Substitutions in an antibody Fv against a BLUF domain-containing protein

The starting design was an antibody Fv modelled across helical and strand surfaces of a BLUF domain-containing protein from Parvibaculaceae. All structures and binding outcomes here were predicted from modelled complexes, not measured.

Target: MAFCQLAYVSDVSGANGCYHPDDLSHLVACARRNNVRDGITGILLTGNRGFIQVIEGPRMAVLSLFDRLESDPRHENLVVLHKGDAQLRAFPETPLSVRAASPDTIHQLETALPPLGTGLCAKLTTEAASLV

Starting design: VH: DVQLQESGPSLVKPSQTLSLTCSVTGDSVLNDFWSWIRKFPGNRLEYMGYVRTSGKAVYNPSLKSRISITRDTSKNQYYLDLNSVTTEDTATYYCANYELEYWGQGTLVTVSA VL: DIVLTQSPATLSVTPGNSVSLSCRASQSVKRRLHWYQQKSHESPRLLIKAAGLRMSGIPSRFSGSGSGTDFTLSINSVETEDFGMYFCQQQYNNQWTFGGGTKLEIK

Structure prediction before any mutation:
Amino acid sequence: MAFCQLAYVSDVSGANGCYHPDDLSHLVACARRNNVRDGITGILLTGNRGFIQVIEGPRMAVLSLFDRLESDPRHENLVVLHKGDAQLRAFPETPLSVRAASPDTIHQLETALPPLGTGLCAKLTTEAASLV
Amino acid sequence: DVQLQESGPSLVKPSQTLSLTCSVTGDSVLNDFWSWIRKFPGNRLEYMGYVRTSGKAVYNPSLKSRISITRDTSKNQYYLDLNSVTTEDTATYYCANYELEYWGQGTLVTVSA
Amino acid sequence: DIVLTQSPATLSVTPGNSVSLSCRASQSVKRRLHWYQQKSHESPRLLIKAAGLRMSGIPSRFSGSGSGTDFTLSINSVETEDFGMYFCQQQYNNQWTFGGGTKLEIK
Repeated sequence: MAFCQLAYVSDVSGANGCYHPDDLSHLVACARRNNVRDGITGILLTGNRGFIQVIEGPRMAVLSLFDRLESDPRHENLVVLHKGDAQLRAFPETPLSVRAASPDTIHQLETALPPLGTGLCAKLTTEAASLV
Repeated sequence: DVQLQESGPSLVKPSQTLSLTCSVTGDSVLNDFWSWIRKFPGNRLEYMGYVRTSGKAVYNPSLKSRISITRDTSKNQYYLDLNSVTTEDTATYYCANYELEYWGQGTLVTVSA
Repeated sequence: DIVLTQSPATLSVTPGNSVSLSCRASQSVKRRLHWYQQKSHESPRLLIKAAGLRMSGIPSRFSGSGSGTDFTLSINSVETEDFGMYFCQQQYNNQWTFGGGTKLEIK
């Protein structure tokens, strides 16, 4: 069974461009429950003024989540970095891994070449492990 | 492979509504968001808007009062309606997916009395 | 409104030489800037996404760089198949503005 993988970058909305820590914690808990329900796995990198997220799972579930994310007022200026099919999940058994990342780390990931797959996903996994 | 094809009239009179169809083959219209883009004489491109899988659309603010993008999942098609056209709307109209990776061949629409 | 200014408007080059095409935004678009090629009688073709991510199937002689307001598409060792129009596009706000284009032609 093939899984859809979608990666995007976006900016935090609002005058200051920053999320309150308590708001992010609640958002993450809600997203994890929804992702378990929908068979979605992934990772969210949160920076001072932006997000990078990878979501993966059944195509219709991923696209339905992306529809909600794309219209979510908490972020803006969203650009899809990668969308494609894969035979294996990059983040198996992980409904949503969340990592705070420096602006430098987010910039490096935005400039990475290759497409989503082993290259980008491996880098995200390595960054998460090295920062814990 | 995903293929997109525009269809509709090649000539429209001023003040009328320009209506175009994009037929999607090789994938379901539910499997992406779908865009309209136009190219004016003189090689100027303009992004017009897209429709989401939910059926809701997002439009270029410059066109918002005149444009409607809709879809019909049973026909695997999506549509452009542009109201109150003038000769300045003469262009080649393209359908494309959200990421602008797959494009139709384009259809020239001339607005003329 | 965000305006993208491409320069030069026309660039004449002998095949085998390298060129750089410029796109300047009227305000920062971060790295949300894309590059397209359009040859005569063809539809546009996405080359580079997000300033520097080359699309699958695009030759390695194409590369993109820049962030903020200044962006460059570079073509190393131009081939005859590369002649045509090149457009940049920002997706930083919901206008999704295209630049005016650069025509790459044989010298």

Numbering runs sequentially along each chain. The heavy chain lay mainly against a target helix bearing Phe66, Asp67 and Glu70. The light chain covered target strand residues Val9, Asp11 and Val79 to Leu81, plus nearby loops. Each mutant was compared with its parent, the best design so far.

Mutant 1. Heavy-chain p.Thr53Asn/p.Tyr98Arg/p.Glu99Tyr had lower predicted affinity. In CDR-H2, Asn53 lost threonine's hydrogen bond to target Asp67. In CDR-H3, Tyr98 had packed against target Phe66 and Val80 and hydrogen-bonded to Glu70; arginine offered only a salt bridge to Glu70. The new Tyr99 took over the old tyrosine's contacts, but this did not rescue the combination.

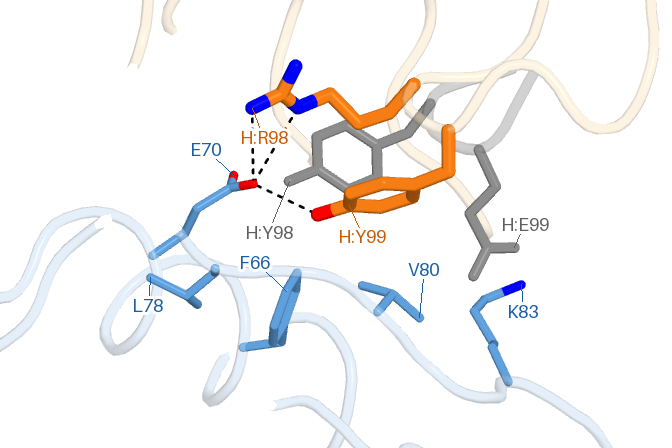
Heavy-chain p.Tyr98Arg/p.Glu99Tyr near target Phe66, Glu70 and Val80, with old side chains gray, new ones orange and target residues blue. Throughout, dashed lines are the polar contacts of just the one model drawn; only those that persist from model to model count as bonds in the text.

Mutant 2. Heavy-chain p.Arg52His/p.Tyr98Phe with light-chain p.Leu53Thr underperformed severely in silico. No reliable pose emerged, so only the old contacts offered clues. Heavy-chain Arg52 had formed a salt bridge with target Glu70, and phenylalanine lacks the hydroxyl with which Tyr98 bonded to that same acid. Light-chain Leu53, in CDR-L2, had rested against target Leu81 and Leu113.

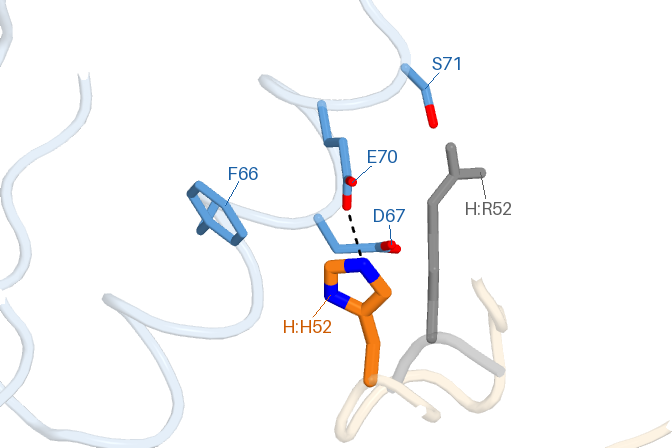
Heavy-chain p.Arg52His beside target Phe66, Asp67, Glu70 and Ser71.

Mutant 3. Heavy-chain p.Glu99His with light-chain p.Lys49Asn/p.Tyr92Leu lowered predicted affinity. Heavy-chain His99 still lay against target Val80, light-chain framework Asn49 kept the hydrogen bond to its backbone, and Leu92 in CDR-L3 still met target Asn77. These largely preserved contacts did not explain the decline.

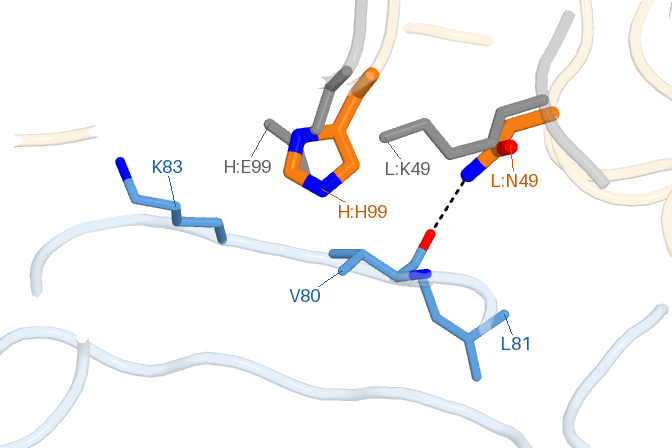
Light-chain p.Lys49Asn and heavy-chain p.Glu99His near target Val80, Leu81 and Lys83.

Mutant 4. With heavy-chain p.Phe33Tyr and light-chain p.Arg32Ser, predicted affinity was far lower. The complex could not be modelled with confidence. Phe33, in CDR-H1, had leaned on the target helix. Arg32, in CDR-L1, had packed against target Val9 and Val79, paired with Asp11 and hydrogen-bonded to the Asn77 backbone. Serine has neither that reach nor that charge, a plausible cause of the loss.

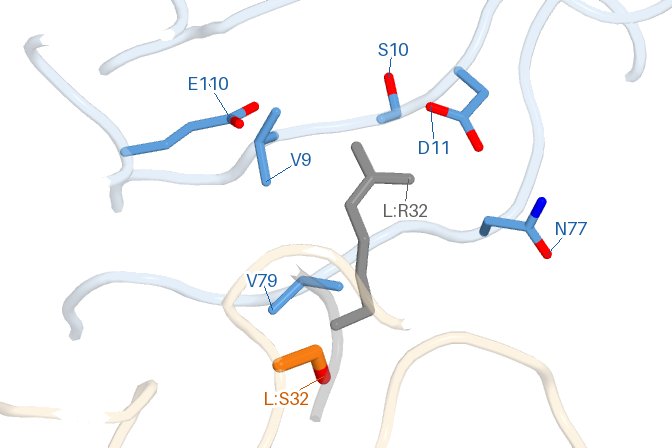
Light-chain p.Arg32Ser with target Val9, Asp11, Asn77 and Val79.

Mutant 5. Heavy-chain p.Asn31Gly/p.Arg52Ala/p.Glu101Val with light-chain p.Arg31Gly outperformed the starting design in silico and became the parent. Heavy-chain Gly31 replaced packing against target Arg59 and Leu63 with a backbone hydrogen bond to Arg59. Ala52 gave up the salt bridge to target Glu70, but heavy-chain Lys56 now engaged Asp67 and Ser71, perhaps using the vacated space. Position 101 had no lasting contact either way, and light-chain Gly31 largely withdrew from target His107 and Thr111. No single substitution could be credited.

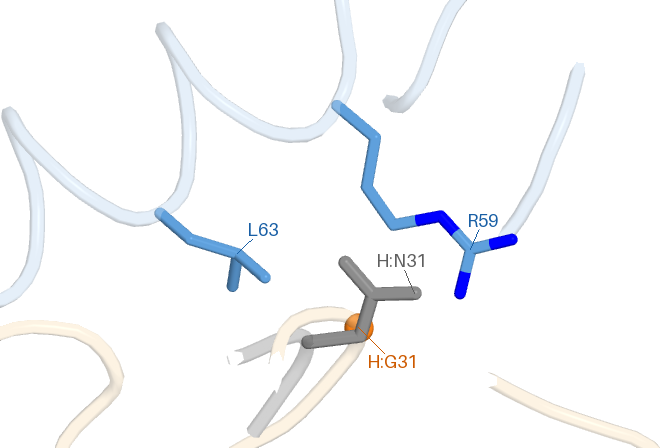
Heavy-chain p.Asn31Gly beside target Arg59 and Leu63.

Mutant 6. Heavy-chain p.Phe33Tyr with light-chain p.Arg32Lys left predicted affinity about unchanged, and the parent was retained. The pose shifted, and Tyr33 added hydrogen bonds to the target backbone at Leu63 and Asp67. Lys32 preserved the links to target Asp11, Asn77 and Val79, but lost packing on Val9 and Ser10 and a salt bridge to Glu110. Tyrosine was thus tolerated here, pointing to serine as the problem in mutant 4, although the parents differed.

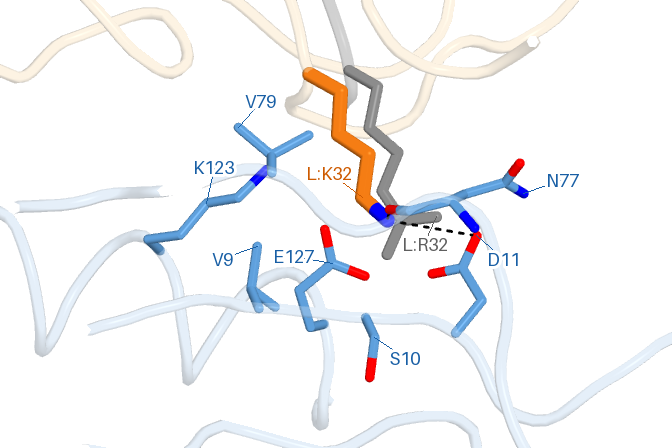
Light-chain p.Arg32Lys with target Val9, Asp11, Asn77 and Val79.

Mutant 7. Heavy-chain p.Phe33Leu with light-chain p.Leu53Gly underperformed in silico. Leu33 kept contact with target Phe66 but no longer reached Asp67. Gly53 only grazed target Leu113, where leucine had packed against Leu113 and Leu116. Both substitutions removed nonpolar surface, so poorer packing was a likely explanation.

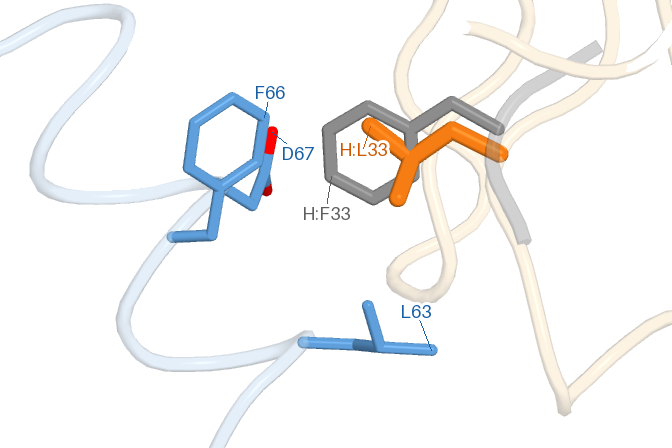
Heavy-chain p.Phe33Leu against target Leu63, Phe66 and Asp67.

Mutant 8. Heavy-chain p.Lys56Arg/p.Leu100Gly raised predicted affinity and was carried forward. Lys56 had formed a salt bridge with target Asp67; arginine, with its broad guanidinium group, bridged both Asp67 and Glu70. Nearby, heavy-chain Tyr50 regained packing against Glu70. Position 100 made no persistent contact, so Arg56 was the more evident contributor, though glycine could have altered CDR-H3 indirectly.

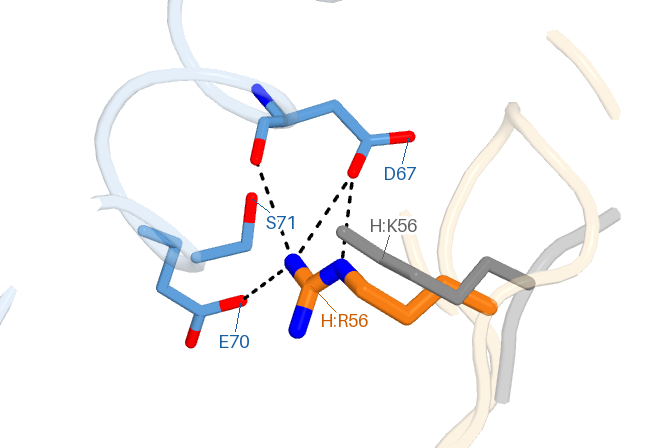
Heavy-chain p.Lys56Arg facing target Asp67, Glu70 and Ser71.

Mutant 9. Heavy-chain p.Tyr98Leu with light-chain p.His34Tyr/p.Leu53Tyr gave much lower predicted affinity. The new light-chain tyrosines added packing, Tyr34 against target Val79 and Tyr53 against Leu81. Heavy-chain Leu98, however, merely brushed target Phe66 and Val80 and could not hydrogen-bond to Glu70. That loss may have outweighed the added packing.

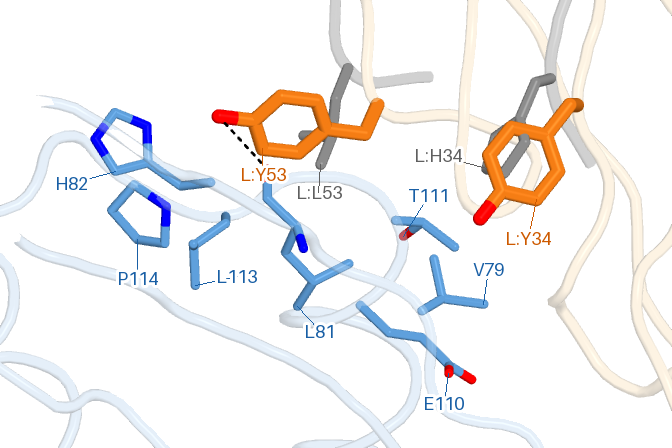
Light-chain p.His34Tyr/p.Leu53Tyr near target Val79, Leu81 and Leu113.

Mutant 10. Predicted affinity was higher with heavy-chain p.Ala57Thr and light-chain p.Asn94Gly/p.Trp96Arg, making this the new parent. None of these positions had held steady contact with the target, and afterwards only Gly94 came close, skimming Asn77. Backbone hydrogen bonds appeared from heavy-chain Thr53 to target Asp67 and from light-chain Asn93 to Asn77. The benefit may therefore have come from repositioned loops.

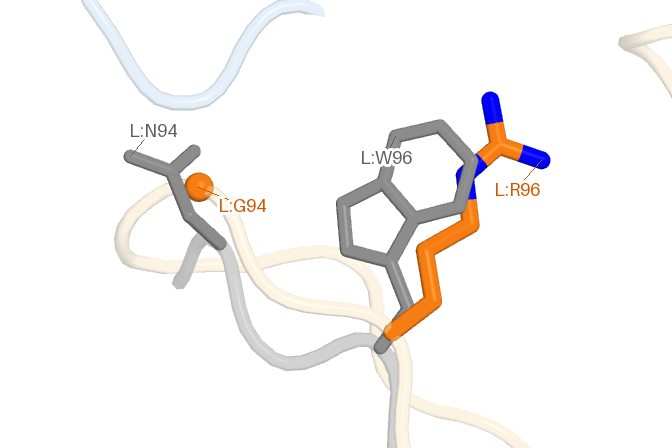
Light-chain p.Asn94Gly/p.Trp96Arg, with no target residue close enough to be drawn.

Mutant 11. Heavy-chain p.Thr53Ser/p.Val58Ala with light-chain p.Met55Leu/p.Gln91Glu underperformed its parent in silico. Heavy-chain positions 53, 54 and 56 all lost backbone-mediated hydrogen bonds with target Asp67. Light-chain Glu91 stayed against target Val79 but lost glutamine's hydrogen bond to the Leu78 backbone, perhaps because a carboxylate cannot donate one. The other substitutions made little or no contact.

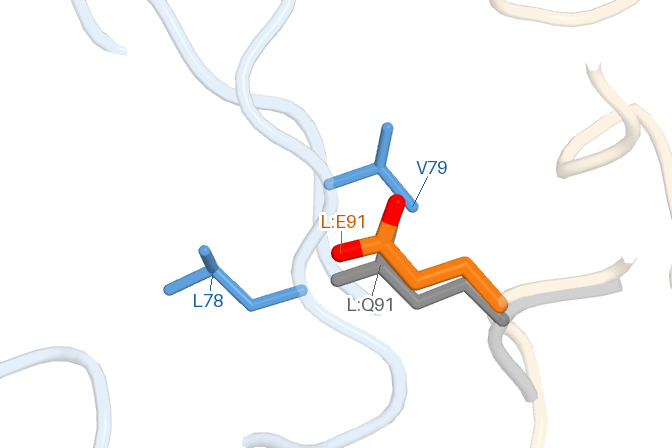
Light-chain p.Gln91Glu beside target Leu78 and Val79.

Mutant 12. Heavy-chain p.Leu30Thr/p.Arg56Lys with light-chain p.Leu53Ile/p.Tyr92Arg sharply lowered predicted affinity. Lys56 hydrogen-bonded to target Ser71 but lost arginine's salt bridges to Asp67 and Glu70. Light-chain Ile53 loosened the packing against target Leu81 and Leu113, while Arg92 still met Asn77 and heavy-chain position 30 remained marginal. Lysine had served in earlier parents, so its return probably explained only part of the drop.

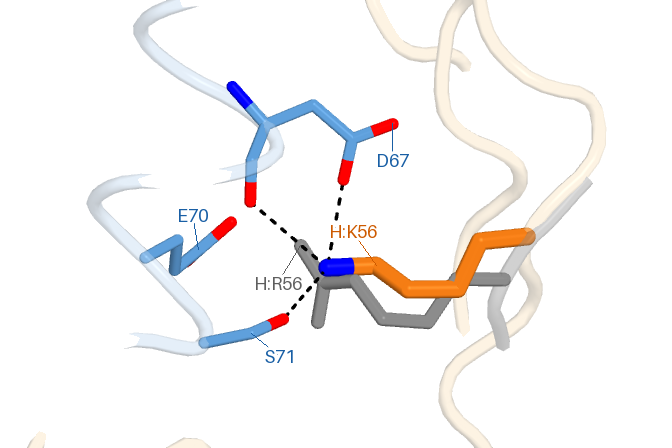
Heavy-chain p.Arg56Lys facing target Asp67, Glu70 and Ser71.

Mutant 13. Heavy-chain p.Tyr98His with light-chain p.Ala50Leu/p.Ser56Lys/p.Gln91His had lower predicted affinity. Heavy-chain His98 kept the hydrogen bond to target Glu70 but lost tyrosine's packing against Phe66. In the light chain, Leu50 gained contact with target Val79, Lys56 made no stable contact, and His91 lost the bond to the Leu78 backbone. Keeping the polar link to Glu70 was apparently not enough.

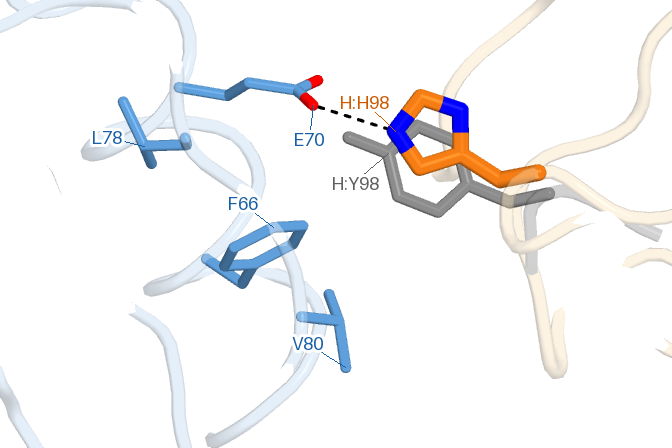
Heavy-chain p.Tyr98His near target Phe66, Glu70 and Val80.

Mutant 14. Heavy-chain p.Ser54Leu/p.Arg56Thr with light-chain p.Arg32Phe/p.Gln91Leu underperformed by a wide margin in silico. Leu54 traded a side-chain hydrogen bond to target Asp67 for packing, and Thr56 hydrogen-bonded to Asp67 but could form no salt bridge. Light-chain Phe32 packed against target Val9, Val79 and Leu81 while giving up the salt bridges to Asp11 and Glu110, and Leu91 lost the Leu78 bond. Nonpolar contact seemed a poor replacement for charge pairing on this acidic surface.

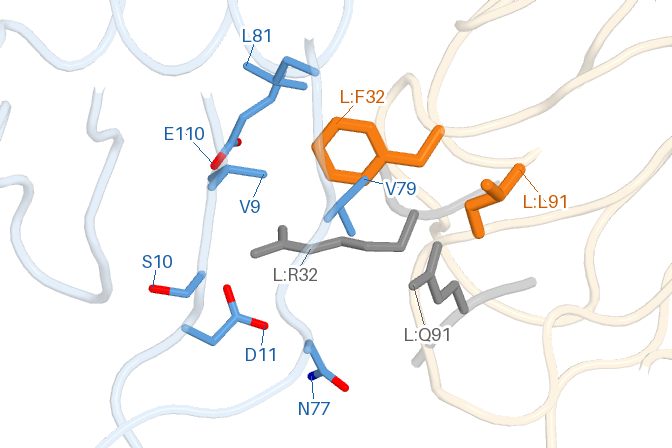
Light-chain p.Arg32Phe/p.Gln91Leu with target Val9, Asp11, Val79 and Glu110.

The best design was mutant 10, which combined heavy-chain p.Asn31Gly/p.Arg52Ala/p.Lys56Arg/p.Ala57Thr/p.Leu100Gly/p.Glu101Val with light-chain p.Arg31Gly/p.Asn94Gly/p.Trp96Arg. Its predicted affinity was far higher than that of the starting design, and its interface was modelled with confidence.

Final design: VH: DVQLQESGPSLVKPSQTLSLTCSVTGDSVLGDFWSWIRKFPGNRLEYMGYVATSGRTVYNPSLKSRISITRDTSKNQYYLDLNSVTTEDTATYYCANYEGVYWGQGTLVTVSA VL: DIVLTQSPATLSVTPGNSVSLSCRASQSVKGRLHWYQQKSHESPRLLIKAAGLRMSGIPSRFSGSGSGTDFTLSINSVETEDFGMYFCQQQYNGQRTFGGGTKLEIK

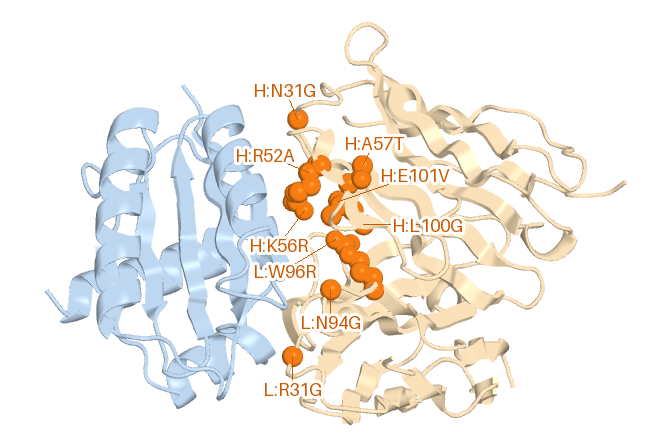
The final complex, with the target pale blue, the binder pale orange and side chains that differ from the start shown as orange spheres.

Because substitutions always came in groups, the preferences at single positions remain inferences. On the target helix, the predictions favored heavy-chain Arg56 spanning Asp67 and Glu70, supported by hydrogen bonds from Tyr50, Thr53 and Ser54. They also favored an aromatic ring at heavy-chain position 33 and tyrosine at 98, which both packed against target Phe66 and bonded to Glu70. Heavy-chain Asp27 and Asp32 paired with target Arg59 and Lys83, though neither was varied.

In the light chain, the predictions favored a long, positive side chain at position 32 facing target Asp11, glutamine at 91 for the Leu78 backbone, and leucine at 53 against Leu81 and Leu113. They disfavored designs that removed the positive charges facing the target's acids, replaced heavy-chain Tyr98, shrank the nonpolar contacts, or exchanged hydrogen bonds for bulk alone.